# Exploring an antibody interface with a PRC-barrel protein

The starting design was an antibody Fv modelled against the strands and loops of a PRC-barrel domain-containing protein from a Euryarchaeota archaeon. All structures and binding effects described here were computed, not measured.

Target sequence: MAKILAKNLTNKRVMLTDGSELGIVYNVIMESKTGELLYLMVKPNSFVDTSKYKNQDNYLLIPFNAVRAAKDYAIVDKKMMTGSDFD

Starting design: VH: QVQLVQSGAEVKKPGASVKVSCKASGYTFTDYIYTWVRQAPGQGLEWMGWIIAHDGGTNYAQRLQGRVTMTTDTSTSTAYMELRSLRSDDTAVYYCARKSLRPGSDDRRYGPPWGQGTLVTVSS VL: DIQMTQSPSSLSASVGDRVTITCRASQSIDDDLNWYQQKPGKAPKLLISAASSLVSGVPSRFSGSGSGTDFTLTISSLQPDDFATYYCQQGDVLSSTFGQGTKLEIK

Backbone model:
Amino acid sequence: MAKILAKNLTNKRVMLTDGSELGIVYNVIMESKTGELLYLMVKPNSFVDTSKYKNQDNYLLIPFNAVRAAKDYAIVDKKMMTGSDFD
Amino acid sequence: QVQLVQSGAEVKKPGASVKVSCKASGYTFTDYIYTWVRQAPGQGLEWMGWIIAHDGGTNYAQRLQGRVTMTTDTSTSTAYMELRSLRSDDTAVYYCARKSLRPGSDDRRYGPPWGQGTLVTVSS
Amino acid sequence: DIQMTQSPSSLSASVGDRVTITCRASQSIDDDLNWYQQKPGKAPKLLISAASSLVSGVPSRFSGSGSGTDFTLTISSLQPDDFATYYCQQGDVLSSTFGQGTKLEIK
Repeated sequence: MAKILAKNLTNKRVMLTDGSELGIVYNVIMESKTGELLYLMVKPNSFVDTSKYKNQDNYLLIPFNAVRAAKDYAIVDKKMMTGSDFD
Repeated sequence: QVQLVQSGAEVKKPGASVKVSCKASGYTFTDYIYTWVRQAPGQGLEWMGWIIAHDGGTNYAQRLQGRVTMTTDTSTSTAYMELRSLRSDDTAVYYCARKSLRPGSDDRRYGPPWGQGTLVTVSS
Repeated sequence: DIQMTQSPSSLSASVGDRVTITCRASQSIDDDLNWYQQKPGKAPKLLISAASSLVSGVPSRFSGSGSGTDFTLTISSLQPDDFATYYCQQGDVLSSTFGQGTKLEIK
């Protein structure tokens, strides 16, 4: 995982490692006391079934540690997107 | 009905460039990723990279970085792959294939369709 | 890059045989493994996606298994149409790789 400026994540398109496109980064959620980055807050594409993913107020909440690369896209590890894949 | 048709065979000299086309029909072109794969004579398959049709985003195999350019023309539903500074070891059949952008979908659509292949021969 | 190693490189078998082809990844790829069949002069044909998901229209004698680093393609009762070269592929969009291939020939 490369170093990423949080500003650079905003408005990036989000793709899973299998090539599926989820949406666009809206914001990043940080733990206020520690500065730890917790979640990527993603506005989902219209065809995405948000019930399959952790979500809040119609935004997907993607664990920040699931981000594998952030060039033109934020590439997210598909395994880390489901509860069964987090163990 | 759903198909990818590639441009015809090409013979090139070392140092030249080749641009292979891959025309889609029977579906919405912009909903997909277009992947390019090549196969040298008697050899296995080599992934070259991909392009996302709706925005032109690309990712290339590191060995080809700097020599390959992938583009699309949405008005003609066509993907293109250009390989520059050709060498004799670029002689291969070049295939295009599509892949769905939809999350959670079965990845059974990483081809079909594949294009029929385009032989590019690089010889002096 | 993740290296994909297939075994064996070639295999001779008879119609009706059960055959097994293996693919090993140099690091864990979970279930992100596809199997393809290729006949001479033709584009590859996808058989199995996600390690074990049989593609619609592919005969049920084909099956896939495995996760992590070790994967297997099995043909339960070989048919004449099955003589071809088989490739595994890890499908990570950052850098996808194919195994070197396994040629399945008639004995």

Numbering runs sequentially along each chain. H: and L: mark the antibody's heavy and light chains, and unprefixed residues belong to the target.

CDR-H3 and CDR-L3 held the target loop from Thr17 to Glu21, partly through backbone hydrogen bonds. CDR-H2 lay against Arg13, Met15 and Tyr73, while CDR-L3 also reached Arg68 and Ile75. Each mutant was built on and compared with the best design so far, called the reference.

## H:I52R

H:I52R came out behind in the prediction. In CDR-H2, the isoleucine had rested against Met15 and Tyr73. The mutant could not be placed reliably, but a long, charged side chain probably suited that largely nonpolar patch poorly.

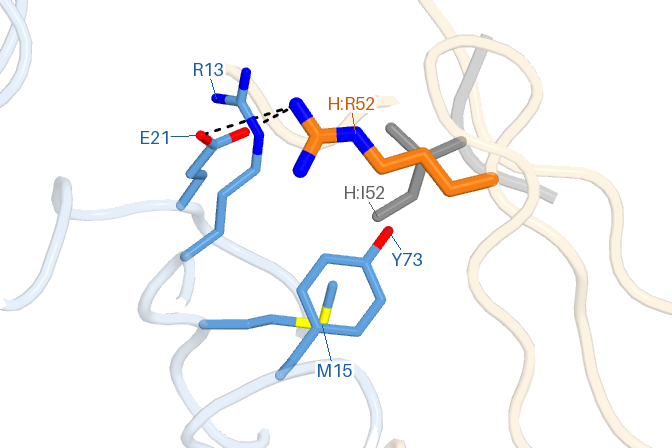
H:I52R with the old side chain in gray, the new one in orange, and the target's Arg13, Met15, Glu21 and Tyr73 in blue. These views use one predicted model apiece and draw its polar contacts as dashes; the text counts only contacts that most of the models share.

## H:L101V + L:D92K

The prediction put H:L101V + L:D92K behind the reference. H:Leu101 had leaned on Glu21 and shared a backbone hydrogen bond with it, while L:Asp92 had touched Thr17 and formed a salt bridge with Arg68. Lysine may have repelled that arginine, but the mutant's pose was uncertain and neither substitution was tested alone.

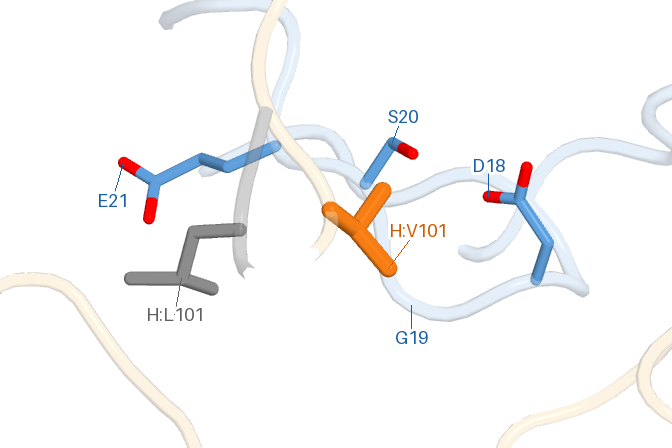
H:L101V, laid onto the reference pose, near Asp18, Gly19, Ser20 and Glu21.

## H:P103L

With H:P103L, the design fell behind in the prediction. This CDR-H3 proline had nestled against Ser20, Leu22 and Phe47. No dependable pose emerged with leucine, so the compact ring may have mattered for fit or loop shape.

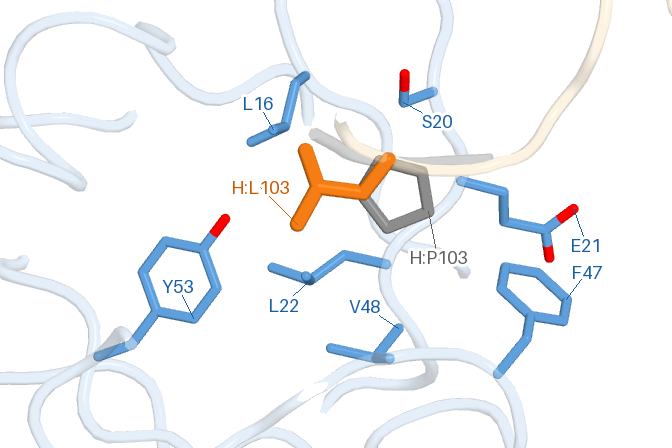
H:P103L among target residues including Ser20, Leu22 and Phe47.

## H:P103V + H:G104K

H:P103V + H:G104K also came out behind in the prediction. It replaced both that proline and a glycine that had grazed Ser20, leaving the placement unclear. Losing the ring could again explain the result, though the added lysine might have contributed.

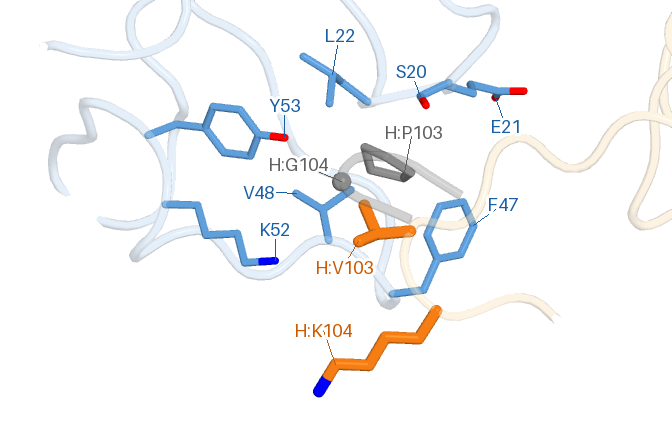
H:P103V + H:G104K, overlaid on the reference pose, with Ser20, Leu22, Phe47 and nearby target residues.

## L:V93R

The L:V93R mutant landed behind in the prediction. The CDR-L3 valine had fitted against Met15, Thr17 and Ile75, its backbone hydrogen-bonded to that of Thr17. Arginine gave no trustworthy pose and was plausibly too long and polar for this spot.

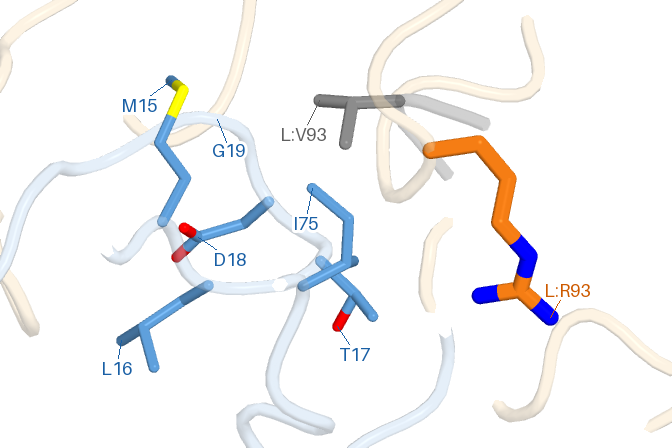
L:V93R beside target residues including Met15, Thr17 and Ile75.

## H:S100A

H:S100A left the design behind the reference in the prediction. The CDR-H3 serine had only brushed Gly19, and the mutant's position was unresolved. The contacts did not explain why removing a hydroxyl mattered.

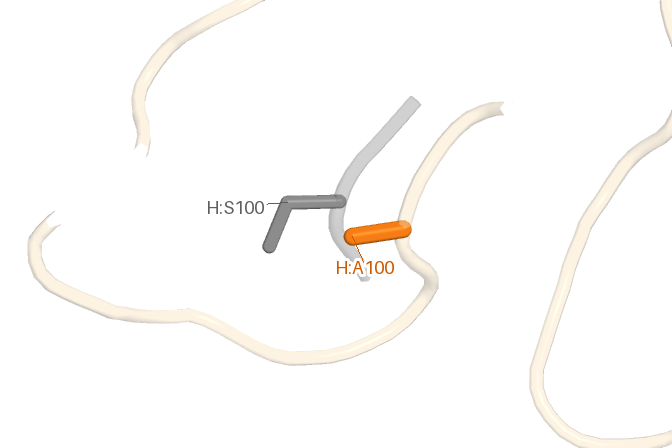
H:S100A, with no target residue close enough to draw.

## L:V93A

In the prediction, L:V93A came out behind. Its pose was uncertain, but alanine would offer less surface to Met15, Thr17 and Ile75 than valine had. Together with the arginine result, this suggested a site sensitive to side-chain size and shape.

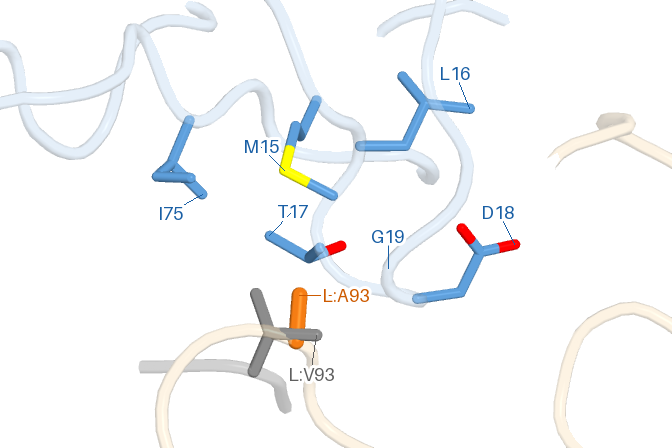
L:V93A with the target's Met15 through Gly19 and Ile75.

## H:S100Q

H:S100Q finished behind in the prediction. Glutamine was polar like the serine that had skimmed Gly19, yet it yielded no reliable complex. Polarity alone was apparently not enough, for reasons the contacts did not reveal.

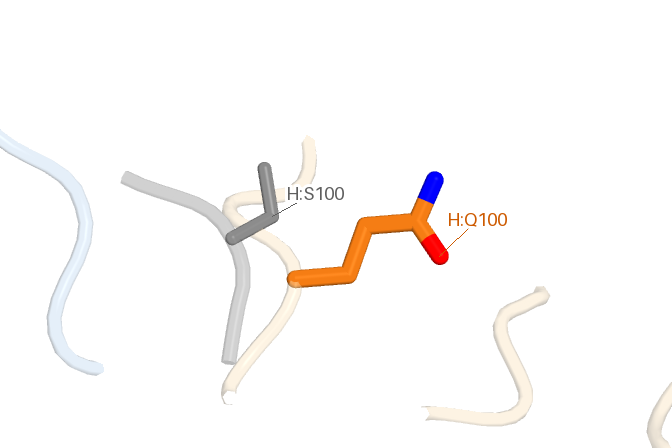
H:S100Q laid onto the reference pose, with no target residue near enough to show.

## H:D55N + L:G91P

H:D55N + L:G91P came out ahead in the prediction and became the reference. H:Asp55 had lain against Arg13 in a salt bridge and hydrogen-bonded to Tyr73; asparagine kept only the bond to Tyr73. L:Pro91, like the glycine before it, made just glancing contact with Thr17. Elsewhere, H:Pro103 lost contact with Leu22.

These losses did not explain the gain. Proline may have stiffened CDR-L3 usefully, but neither substitution could be credited separately.

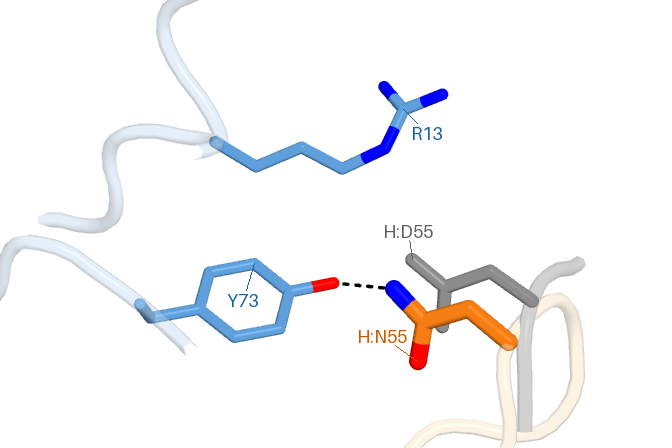
H:D55N alongside the target's Arg13 and Tyr73.

## H:S100D

H:S100D fell far behind the new reference in the prediction. The serine had still scarcely reached Gly19, and the mutant could not be positioned with confidence. Since alanine and glutamine had also lost ground, serine may have supported the shape of CDR-H3, with a negative charge adding a further cost.

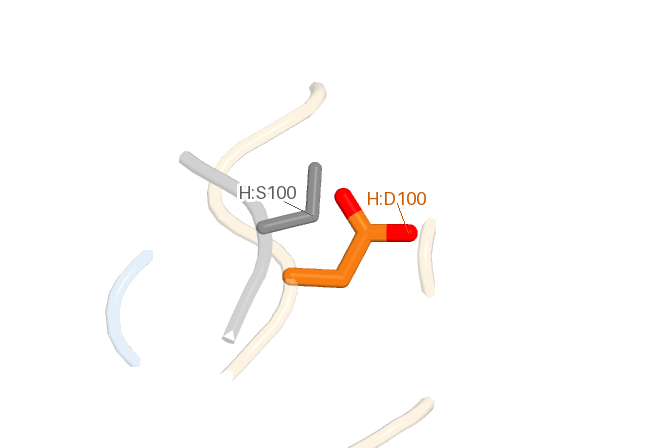
H:S100D, with no target residue within drawing range.

## L:L94A

The prediction placed L:L94A behind. Leucine had covered Arg68, Ala69 and Ile75, whereas alanine reached only Ile75. H:Thr58 gained a hydrogen bond to Asp72 and L:Val93 gained contact with Gly19, but these apparently did not repay the lost packing.

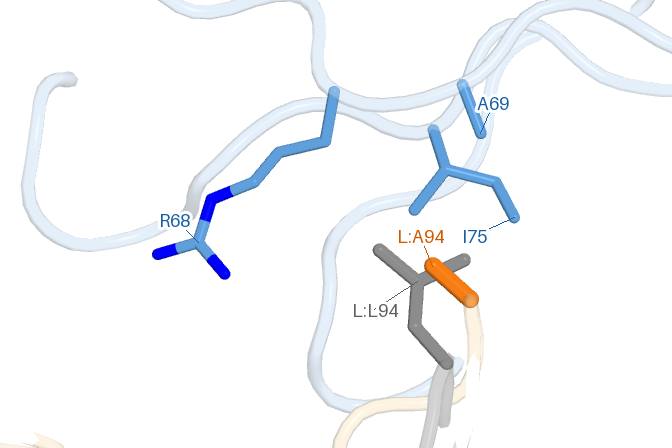
L:L94A facing Arg68, Ala69 and Ile75.

## L:D92L

L:D92L came out behind in the prediction. In this reference the aspartate rested on Thr17 without its earlier salt bridge, so a broken charge pair was not an evident cause. Leucine gave no clear pose and may have been too hydrophobic for this polar neighborhood.

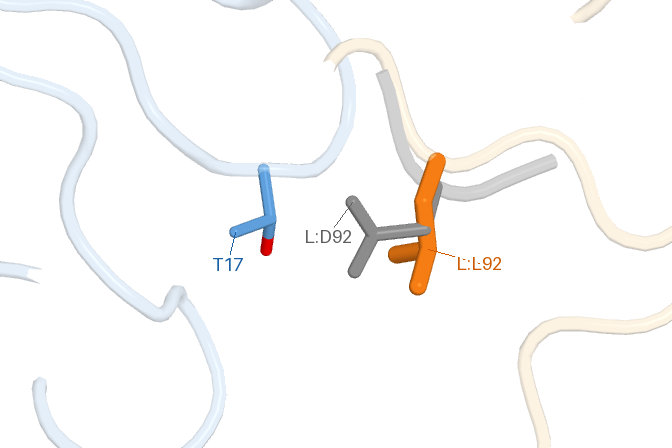
L:D92L next to the target's Thr17.

## H:I33M

H:I33M moved far ahead in the prediction and was carried into the reference. The CDR-H1 isoleucine had by then only grazed Met15 and Gly19, whereas methionine settled against Met15. Its longer, flexible side chain probably closed a gap that branched isoleucine could not, adding nonpolar contact.

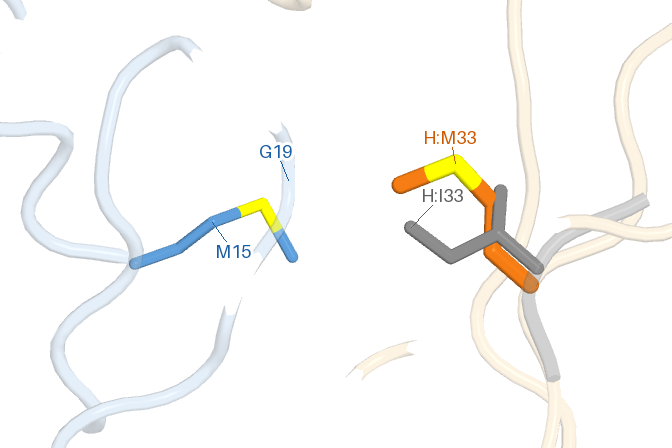
H:I33M with the target's Met15 and Gly19.

## H:D107S + L:V93N

Together, H:D107S + L:V93N came out far behind in the prediction. Serine removed a negative charge near Asp18, which in principle should have eased repulsion. Asparagine replaced a valine that had touched Thr17 and Gly19 and shared a backbone hydrogen bond with Thr17. Earlier results made losing the valine a plausible cause, but the pose was unreliable and the two effects could not be separated.

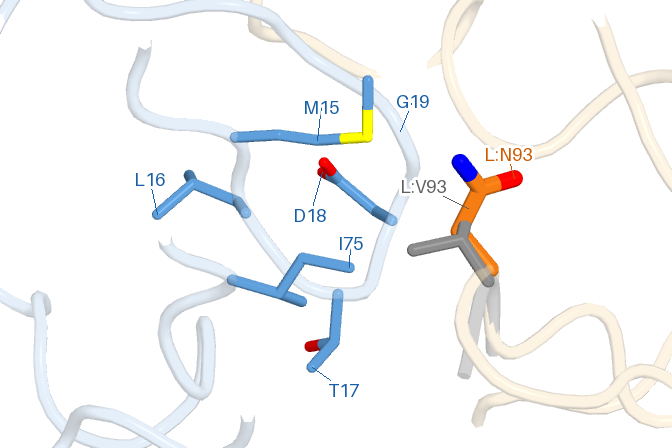
L:V93N amid target residues including Thr17, Asp18 and Gly19.

## H:L101K

H:L101K ended up behind in the prediction. Lysine preserved both the packing and the backbone hydrogen bond with Glu21. Elsewhere, L:Asp32 gained a salt bridge with Lys78 and L:Val93 met Asp18. However, H:His54 and H:Thr58 lost hydrogen bonds to Glu21 and Asp72, respectively, and H:Asn55 lost its packing against Tyr73. Those CDR-H2 losses may have outweighed the gains.

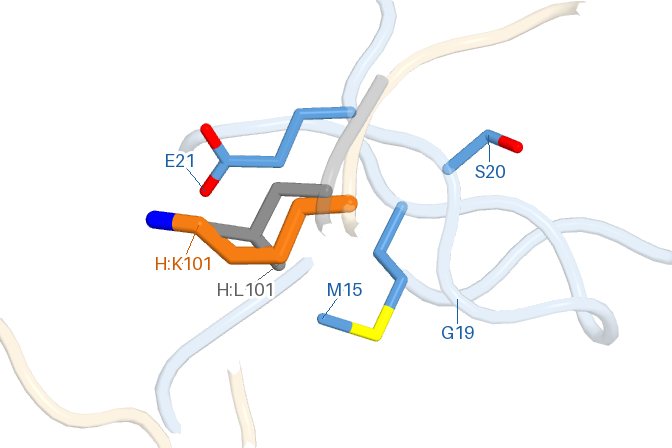
H:L101K near Met15, Gly19, Ser20 and Glu21.

## L:L94M

L:L94M came out about level in the prediction, so the reference kept leucine. Both side chains lay against Arg68 and Ile75. Unlike alanine, methionine seemed to supply enough nonpolar bulk to do the same job.

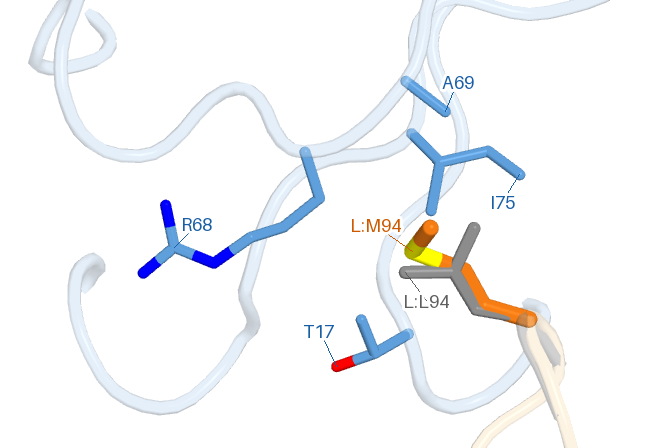
L:L94M with Thr17, Arg68, Ala69 and Ile75.

## H:I52V

H:I52V pulled ahead in the prediction and became the reference. Isoleucine had contacted Met15 and Tyr73, while the shorter valine kept only Tyr73. H:Trp50 gained packing against Tyr73 as H:Asn55 lost it, and H:His54 lost contact with Arg13. Trimming the side chain may have let the two aromatic residues approach each other, an idea consistent with the setback from bulky arginine here.

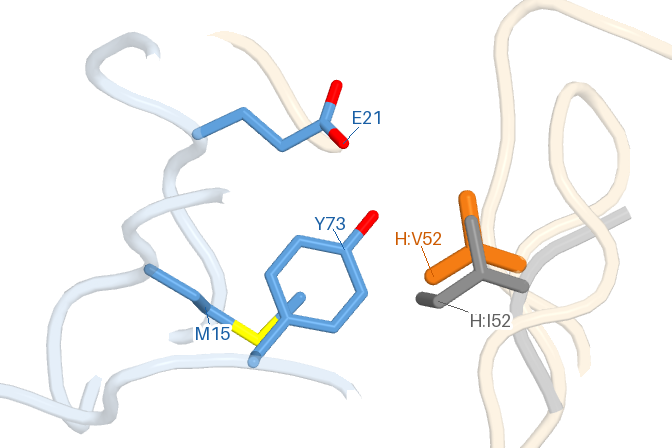
H:I52V beside Met15, Glu21 and Tyr73.

## The final design

The best design carried H:I33M + H:I52V + H:D55N + L:G91P. It came out far ahead of the start in the prediction, with moderate confidence in its modelled interface.

Final design: VH: QVQLVQSGAEVKKPGASVKVSCKASGYTFTDYMYTWVRQAPGQGLEWMGWIVAHNGGTNYAQRLQGRVTMTTDTSTSTAYMELRSLRSDDTAVYYCARKSLRPGSDDRRYGPPWGQGTLVTVSS VL: DIQMTQSPSSLSASVGDRVTITCRASQSIDDDLNWYQQKPGKAPKLLISAASSLVSGVPSRFSGSGSGTDFTLTISSLQPDDFATYYCQQPDVLSSTFGQGTKLEIK

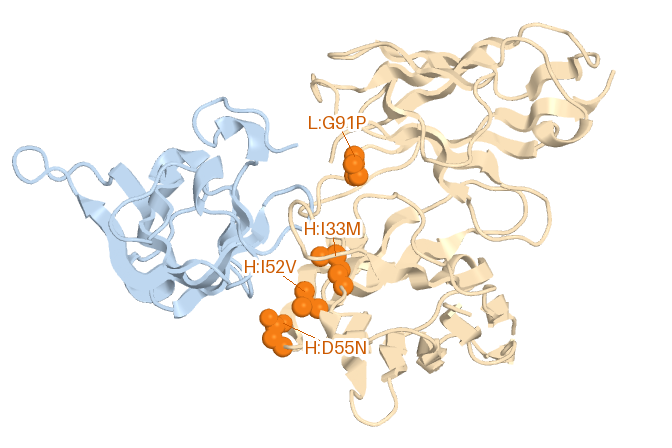
The whole final complex, with the target in pale blue, the binder in pale orange and side chains changed from the start as orange spheres.

## What this target wants from a binder

The predictions favored well-fitted nonpolar side chains around Met15 and Tyr73: methionine at H:33 for reach and compact valine at H:52, alongside H:Trp50. In CDR-L3 they favored valine at L:93 against Met15, Thr17 and Ile75, and leucine or methionine at L:94 against Arg68 and Ile75. Proline was preferred at H:103, beside Ser20 and Phe47.

Polar contacts completed the modelled interface. L:Val93 and H:Leu101 paired with the backbone of Thr17 and Glu21, H:Lys99 hydrogen-bonded to the backbone of Asp18, and L:Asp92 formed a salt bridge with Arg68. H:His54, H:Asn55 and H:Thr58 made hydrogen bonds to Glu21, Tyr73 and Asp72, respectively. Asparagine at H:55 and proline at L:91 were supported only as a pair.

The predictions argued against positive charge at H:52, H:101 or L:93, alanine at L:93 or L:94, and leucine at L:92 or H:103. They also disfavored every replacement tried for H:Ser100, especially aspartate, so even a residue that hardly meets the target may be worth keeping.